# Reshaping an antibody interface against a lipocalin-like protein

The starting design is an antibody Fv directed at a lipocalin-like domain-containing protein from Flavobacteriaceae. All structures and binding effects here are computed, not measured.

Target: MKIKKLLPFIFGLIFTTISCSSDDVDLNPNYPSEFINTWLESYEESYGIYRPSDYKIFPESIYRQSYTFMINNECEYLVLSPVDAHYIEKGYWEYIEKDNVINIYNPDKELFKKLKVTSIAAELLQIE

Starting design: VH: EVQLQQSGTVLARPGASVKMSCEASGYTYAYEFFHWVKQRPGQGLEWIGAILLKNGKTSYIQKFKGKAKLTAVTSTTSVYMELSSLTNEDSAVYYCTLTDNDLALEYWGQGTLVTVSA VL: EIVLTQSPVTLSVTPGDSVSLSCRASRDIIIFLHWFQQTSHESPRLLIKYASVRESGIPSRFSGSGSGTDFTLSINSVETEDFGMYFCQQGFSTPITFGGGTKLEIK

Computed backbone of the complex, before any changes:
Amino acid sequence: MKIKKLLPFIFGLIFTTISCSSDDVDLNPNYPSEFINTWLESYEESYGIYRPSDYKIFPESIYRQSYTFMINNECEYLVLSPVDAHYIEKGYWEYIEKDNVINIYNPDKELFKKLKVTSIAAELLQIE
Amino acid sequence: EVQLQQSGTVLARPGASVKMSCEASGYTYAYEFFHWVKQRPGQGLEWIGAILLKNGKTSYIQKFKGKAKLTAVTSTTSVYMELSSLTNEDSAVYYCTLTDNDLALEYWGQGTLVTVSA
Amino acid sequence: EIVLTQSPVTLSVTPGDSVSLSCRASRDIIIFLHWFQQTSHESPRLLIKYASVRESGIPSRFSGSGSGTDFTLSINSVETEDFGMYFCQQGFSTPITFGGGTKLEIK
Repeated sequence: MKIKKLLPFIFGLIFTTISCSSDDVDLNPNYPSEFINTWLESYEESYGIYRPSDYKIFPESIYRQSYTFMINNECEYLVLSPVDAHYIEKGYWEYIEKDNVINIYNPDKELFKKLKVTSIAAELLQIE
Repeated sequence: EVQLQQSGTVLARPGASVKMSCEASGYTYAYEFFHWVKQRPGQGLEWIGAILLKNGKTSYIQKFKGKAKLTAVTSTTSVYMELSSLTNEDSAVYYCTLTDNDLALEYWGQGTLVTVSA
Repeated sequence: EIVLTQSPVTLSVTPGDSVSLSCRASRDIIIFLHWFQQTSHESPRLLIKYASVRESGIPSRFSGSGSGTDFTLSINSVETEDFGMYFCQQGFSTPITFGGGTKLEIK
């Protein structure tokens, strides 16, 4: 059951839920549906190429970036740390169509990353 | 514009300790990994270690464990390095750097010259 | 600890010459190799990241290539401001390590 029965409520509940929460940041709710995926950095192909996690069997790496973009502006990302083990963090994201940029924020809504998108398709996310 | 401002030149005696600072401005990203790099005159670059500003967690190359101590102060977006038991081998320029999300050392301070002489 | 070996140690050239600088890693570091320039009295400056991606503001005469263990920085038509030290840095793992440098000097 991939698409939640809450999809009919997204037009109403997303509006109501966002308005009812104590969130301090108004995130752009509009984005191409192709972004909704778990993306792994495929640097063996080329720098800036990301593929869905089920695209291939990726070689093991401690430096493979991972972005999971979800509905309601929620995401997960890998923090590549020089001082500790790398870890998955939960945060927020938005797409700024005017600039073709994805903004990624940590749980405290501090900016983690800006990704300049040069291509998006079902099995390709390309970052500048 | 990201800027890293380091503390000024230090003259020290052998056996003493020195503490130098690095203050960042213009960096607005969530994770602030500061690194320190040593460069002796006419020589290459040596990575000393790193610290995450937010929680003070550190990592050092083995050579500098016990020699260098990194600390952080989040309220001023500053990190510090203390070098102990100074010898002539510690005479160098020490750079602080700041990374955005990986191990490519993107932003560099102007360096702090340390001179150890009798 | 990953060792980076740069060659040559020194390159003496005339402005307008094209040159290639080598960095060899002691193990496979994929594309996690970065190039720096350090001219007199200045901090190191990132030129190329991930073996081949030119940093913003870096002139197009600088380019990088290679993967795995063998990497090259190329300067097409050296200009007078290019003389100085060039370092490679691996960003594959901690501890971060640098090559010994190549000095680019005027002939």

Numbering is sequential along each chain. Heavy-chain Tyr29, Ala30 and Tyr31 lie against the target around Leu111 and Phe112. Both chains surround the target's Pro82 loop, while the light chain also meets target Tyr43, Tyr47 and Tyr63. Each mutant is built on and compared with the baseline, the best design so far.

## Mutant 1

Heavy-chain Phe33, which touches target Ser81, Pro82 and Val83, becomes Gly. Light-chain Ile31 to Phe and Tyr50 to Gln alter contacts with target Tyr43 and Tyr47, respectively.

The combination is predicted to be strongly deleterious. No reliable pose emerges, so lost aromatic packing is only a possible explanation.

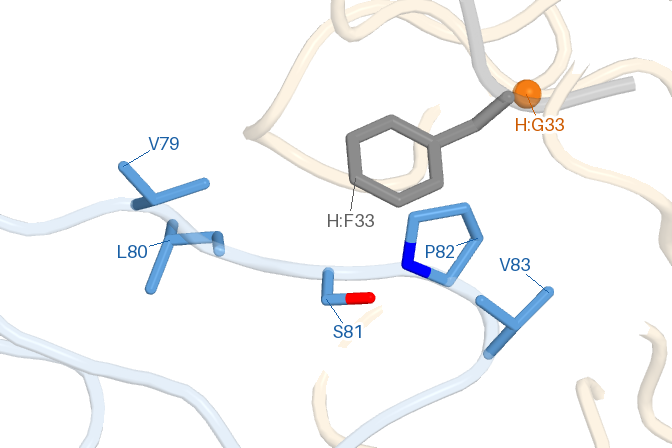
Heavy-chain Phe33 to Gly, with the old side chain gray, the new residue orange and target Val79 through Val83 blue. Dashes in these pictures mark polar contacts in a single prediction; the text follows the consensus of the predictions, so the two can differ.

## Mutant 2

Heavy-chain Phe33, on the target's Pro82 loop, becomes Tyr, and light-chain Ile30, against target Tyr43, becomes Val.

This pair is predicted to be beneficial and becomes the baseline. Both positions keep their partners, and heavy-chain Tyr31 gains a hydrogen bond to target Asn106, though some nearby packing is lost. The contacts offer no clear explanation.

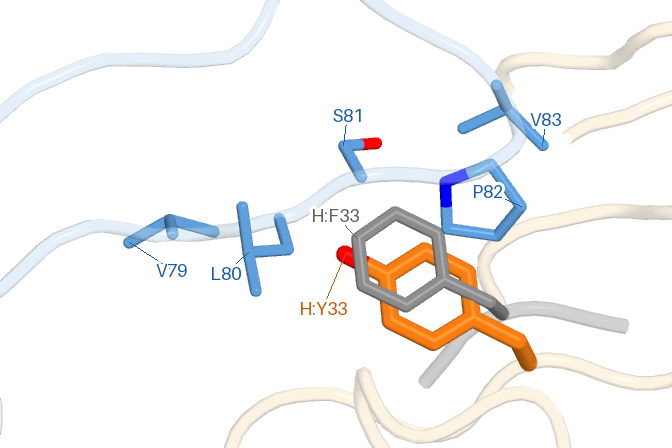
Heavy-chain Phe33 to Tyr beside target Ser81, Pro82 and Val83.

## Mutant 3

Heavy-chain Thr58, grazing target Val83, becomes Ala, and heavy-chain Asp100, salt-bridged to target Lys113, becomes Asn. Light-chain Phe32, against target Tyr43, becomes His.

Predicted to be beneficial, all three substitutions carry forward. Light-chain His32 retains its contact, while heavy-chain Asn100 and Asn101 hydrogen-bond to the backbone of target Phe112 and Leu78, respectively. These bonds may outweigh the lost salt bridge, although no substitution can be credited alone.

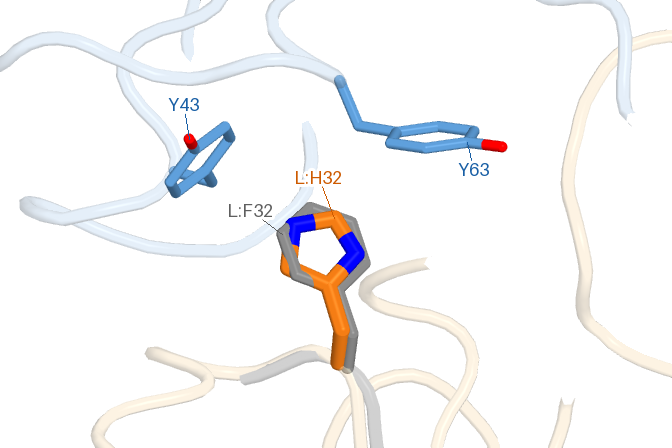
Light-chain Phe32 to His near target Tyr43 and Tyr63.

## Mutant 4

Heavy-chain Leu103, resting on target Tyr63 and Pro82, becomes Arg. Light-chain Lys49 to Arg and Ser93 to Gln replace residues that skim target Tyr47 and Tyr63, respectively.

The mutant is predicted to be deleterious. Light-chain Gln93 settles against target Tyr63, but neither arginine makes firm contact. Losing leucine's hydrophobic fit against two rings probably costs more than the glutamine adds.

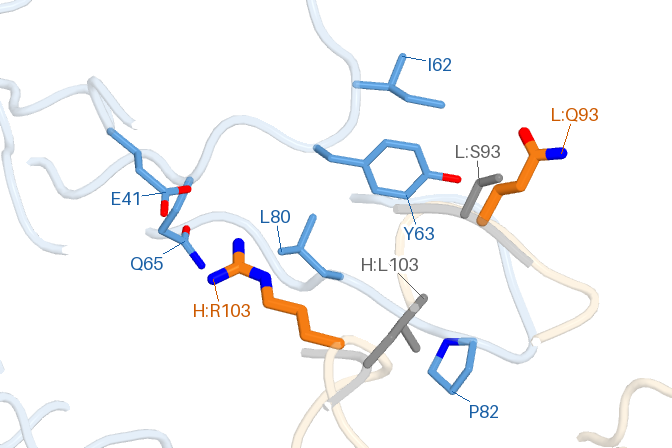
Heavy-chain Leu103 to Arg and light-chain Ser93 to Gln around target Tyr63 and Pro82.

## Mutant 5

Heavy-chain Tyr29, lying along target Leu111, Phe112 and Lys113, becomes His. Beside target Val83, the substitutions are heavy-chain Ala58 to Gly and Ser59 to Arg.

Together they are predicted to be deleterious. The arginine adds a hydrogen bond to the backbone of target Pro82, but the histidine only brushes its partners. Its smaller, more polar ring may cover this patch poorly.

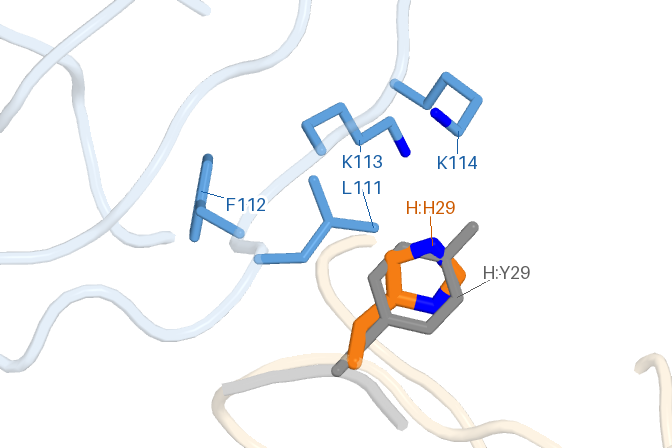
Heavy-chain Tyr29 to His alongside target Leu111 through Lys114.

## Mutant 6

Heavy-chain Leu103, on target Tyr63 and Pro82, becomes Val. Light-chain Val30, touching target Tyr43 and Glu44, and light-chain Val53, touching target Tyr47, both become Ile.

The effect is predicted to be deleterious. Heavy-chain Val103 has no stable contact, and light-chain Ile30 loses target Glu44. Since arginine also loses the packing at heavy-chain 103, that position seems to need both reach and hydrophobicity.

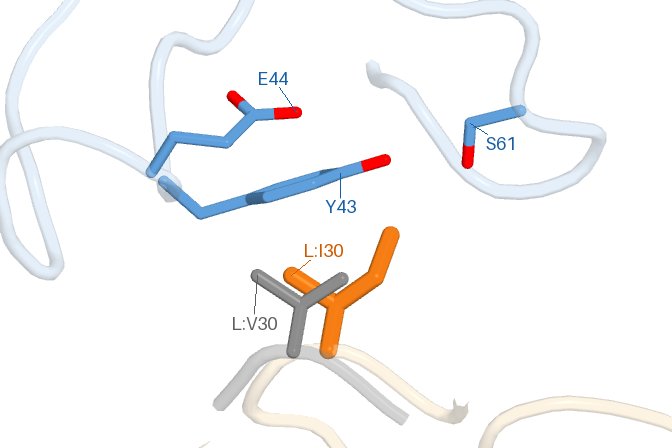
Light-chain Val30 to Ile beside target Tyr43 and Glu44.

## Mutant 7

Heavy-chain Ala30, which touches target Glu110 and shares a backbone hydrogen bond with target Leu111, becomes Ser. It is joined by heavy-chain Ala58 to Leu, near target Val83, and light-chain Val30 to Ile, on target Tyr43 and Glu44.

This set is predicted to be deleterious. The serine adds a bond to the Leu111 backbone, but heavy-chain Tyr31 loses its bond to target Asn106, and the isoleucine again misses target Glu44. Those losses may outweigh the gain.

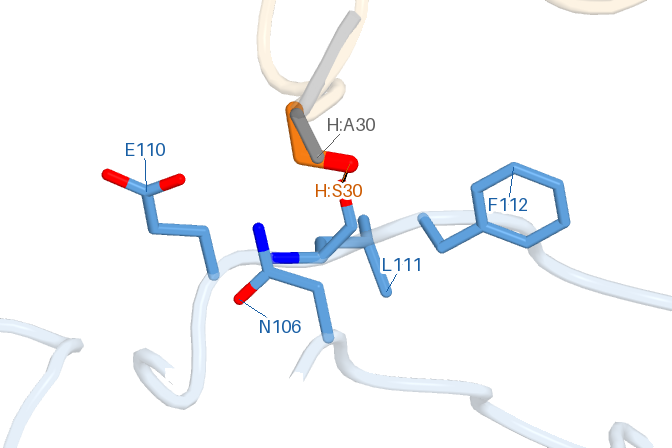
Heavy-chain Ala30 to Ser among target Asn106, Glu110 and Leu111.

## Mutant 8

Heavy-chain Lys54, salt-bridged to target Glu110, and heavy-chain Lys57, against target Val83, both become Arg. Light-chain Phe92, grazing target Ile62 and Tyr63, becomes Tyr.

The result is predicted to be neutral, so the baseline stays. Heavy-chain Arg54 pairs with target Asp108 and Glu110, and heavy-chain Arg57 with target Asp84. The extra salt bridges may add little because charged groups give up favorable contact with water to form them.

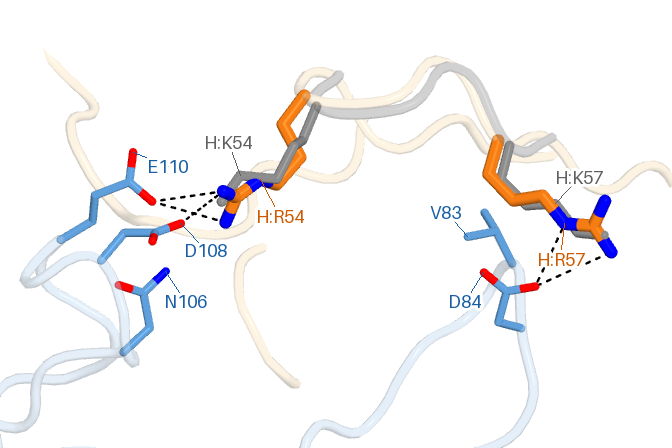
Heavy-chain Lys54 to Arg and Lys57 to Arg near target Asp84, Asp108 and Glu110.

## Mutant 9

Heavy-chain Tyr29, on the target's Phe112 patch, becomes Leu, and heavy-chain Tyr33, on the target's Pro82 loop, becomes His. Light-chain Tyr50, against target Tyr47, becomes Ser.

These substitutions are predicted to be strongly deleterious, and the antibody cannot be placed with confidence. Shrinking aromatic residues at three separate patches plausibly removes too much packing surface.

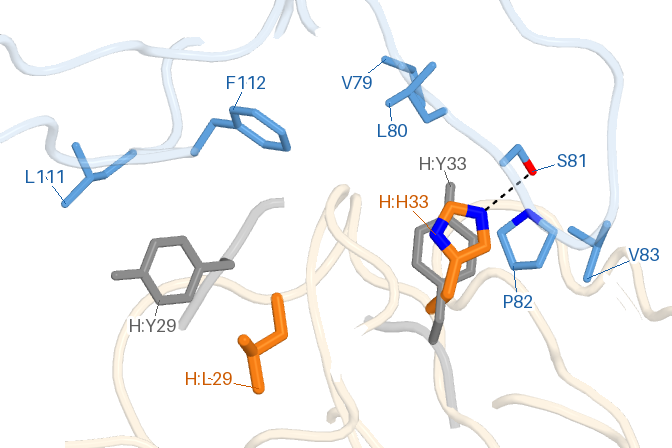
Heavy-chain Tyr33 to His and Tyr29 to Leu, with target Pro82, Val83, Leu111 and Phe112.

## Mutant 10

Heavy-chain Ala50 and light-chain Thr94, both touching target Pro82, become Phe. Heavy-chain Asn101, hydrogen-bonded to the backbone of target Leu78 and Leu80, becomes Tyr.

The mutant is predicted to be highly deleterious. With no trustworthy pose the cause is uncertain, but the rings may crowd the loop, and tyrosine is unlikely to reproduce the amide's paired bonds.

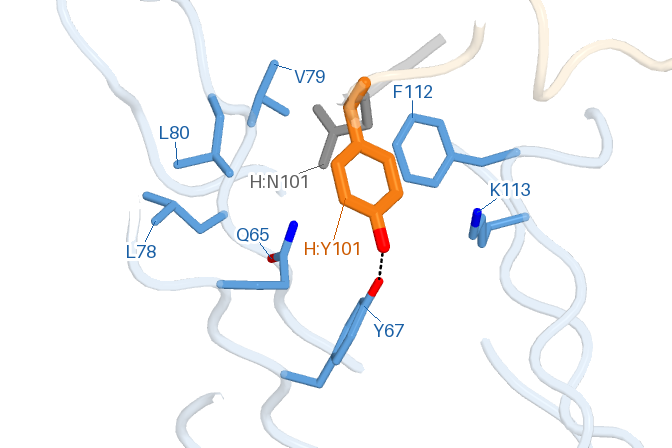
Heavy-chain Asn101 to Tyr near target Leu78, Leu80 and Phe112.

## Mutant 11

Heavy-chain Tyr31 to Asp replaces a residue that contacts target Val79 and Phe112 and hydrogen-bonds to target Glu89 and Asn106. Heavy-chain Ala50, on target Pro82, and light-chain His32, on target Tyr43, both become Leu.

A strongly deleterious effect is predicted. The aspartate only skims target Phe112, and light-chain Leu32 leaves target Tyr43. A short acid probably cannot fill the ring's space and may repel target Glu89.

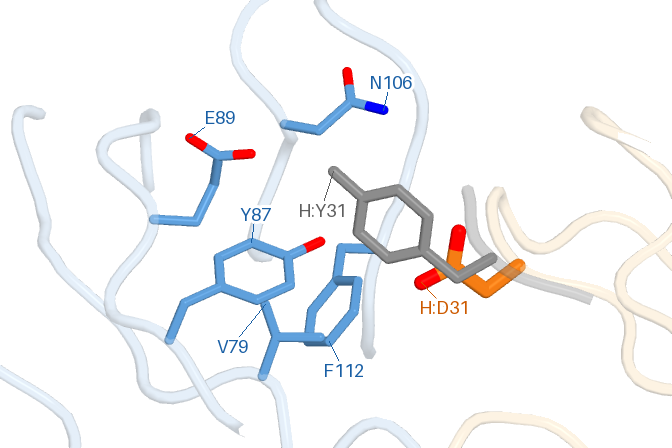
Heavy-chain Tyr31 to Asp among target Val79, Glu89, Asn106 and Phe112.

## Mutant 12

Heavy-chain Asn100, bonded to the backbone of target Phe112, returns to Asp. Light-chain Thr94, against target Pro82, becomes Tyr.

The pair is predicted to be strongly deleterious. The salt bridge to target Lys113 replaces the backbone bond. The new tyrosine touches target Pro82, but heavy-chain His35 and Leu103 lose it, and heavy-chain Tyr31 loses its bond to target Asn106. Either substitution could cause this wider loosening.

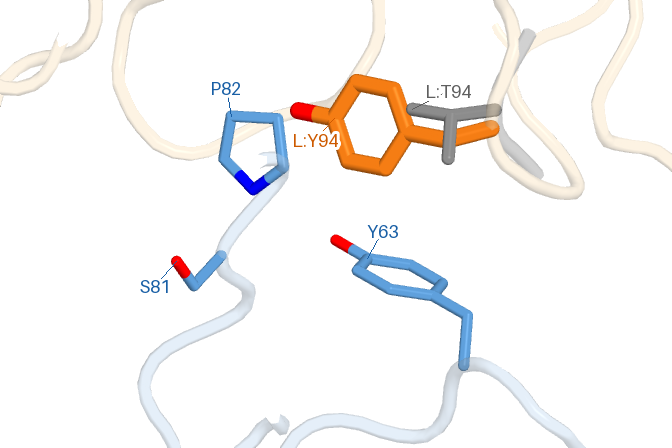
Light-chain Thr94 to Tyr beside target Tyr63, Ser81 and Pro82.

## Mutant 13

Heavy-chain Tyr29 to Trp and Tyr33 to Ala alter contacts with the target's Phe112 patch and Pro82 loop, respectively. Light-chain Tyr50, on target Tyr47, becomes Met.

This combination is predicted to be severely deleterious. The antibody shifts, the tryptophan finds no lasting contact, and the alanine reaches only target Pro82. Bonds to target Glu110 and Leu111 disappear, suggesting that the tyrosines help position the whole interface.

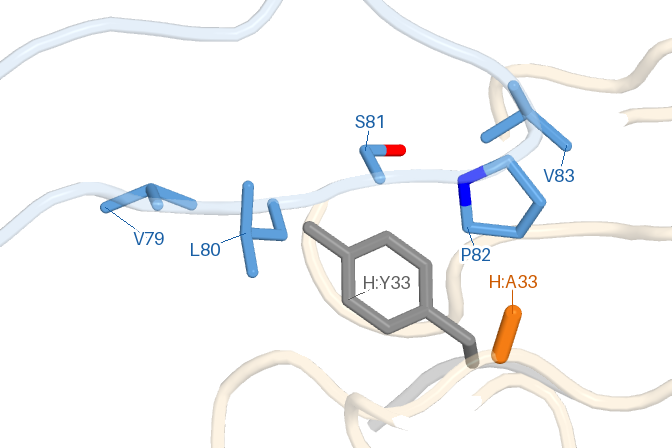
Heavy-chain Tyr33 to Ala facing target Val79 through Val83.

## Mutant 14

Heavy-chain Tyr31, bonded to target Glu89 and Asn106, becomes Glu, and heavy-chain Ser59, against target Val83, becomes Gln. Light-chain Phe92, skimming target Ile62 and Tyr63, becomes Arg.

Together these are predicted to be strongly deleterious. The arginine hydrogen-bonds to target Tyr43, but the glutamate keeps only target Phe112. Like aspartate, it appears ill suited to a partly hydrophobic site that already holds an acid.

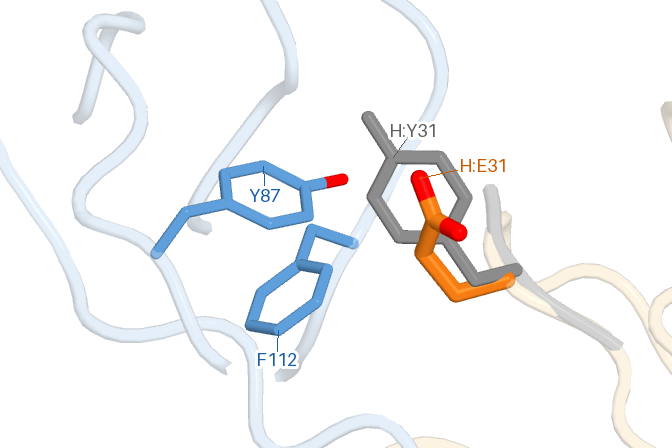
Heavy-chain Tyr31 to Glu near target Tyr87 and Phe112, with the baseline overlaid on the new pose.

## Mutant 15

Heavy-chain Tyr33, on the target's Pro82 loop, returns to Phe, and heavy-chain Leu52, grazing target Val83, becomes Asp. Light-chain Thr94, against target Pro82, becomes Tyr.

The mutant is predicted to be beneficial and becomes the baseline. Light-chain Tyr94 contacts target Tyr63 and Pro82, and its backbone hydrogen-bonds to the former, while the aspartate stays peripheral. The same tyrosine appears in mutant 12, so any benefit probably depends on context, perhaps on retaining heavy-chain Asn100.

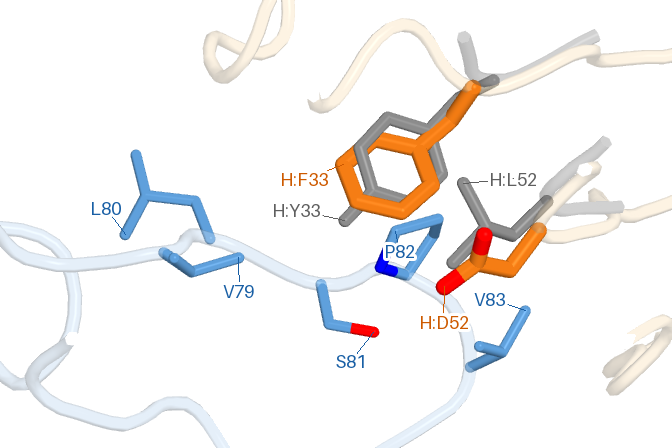
Heavy-chain Tyr33 to Phe and Leu52 to Asp beside target Ser81, Pro82 and Val83.

## What the predictions favor

Mutant 15 is the best design overall, predicted to bind far better than the start. It carries heavy-chain Leu52 to Asp, Thr58 to Ala and Asp100 to Asn, plus light-chain Ile30 to Val, Phe32 to His and Thr94 to Tyr.

Final design: VH: EVQLQQSGTVLARPGASVKMSCEASGYTYAYEFFHWVKQRPGQGLEWIGAIDLKNGKASYIQKFKGKAKLTAVTSTTSVYMELSSLTNEDSAVYYCTLTNNDLALEYWGQGTLVTVSA VL: EIVLTQSPVTLSVTPGDSVSLSCRASRDIVIHLHWFQQTSHESPRLLIKYASVRESGIPSRFSGSGSGTDFTLSINSVETEDFGMYFCQQGFSYPITFGGGTKLEIK

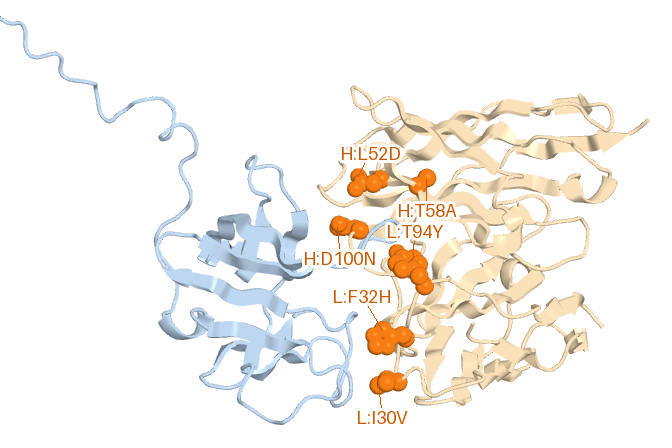
The final complex, with the target pale blue, the antibody pale orange and side chains that differ from the start as orange spheres.

Because substitutions come in groups, preferences at single positions are inferences. Around target Phe112, the predictions favor tyrosines at heavy-chain 29 and 31 and neutral asparagines at heavy-chain 100 and 101, the latter bonding to the target's backbone.

Around target Pro82 and Tyr63, they favor Phe or Tyr at heavy-chain 33, a small heavy-chain Ala50, a hydrophobic heavy-chain Leu103 and, in a suitable background, light-chain Tyr94. Light-chain Val30, His32 and Tyr50 cover target Tyr43 and Tyr47.

The predictions disfavor acids at heavy-chain 31, bulk at heavy-chain 50 and removing several interface rings together. Extra salt bridges bring no clear predicted gain, and an added hydrogen bond should not be expected to make up for lost packing.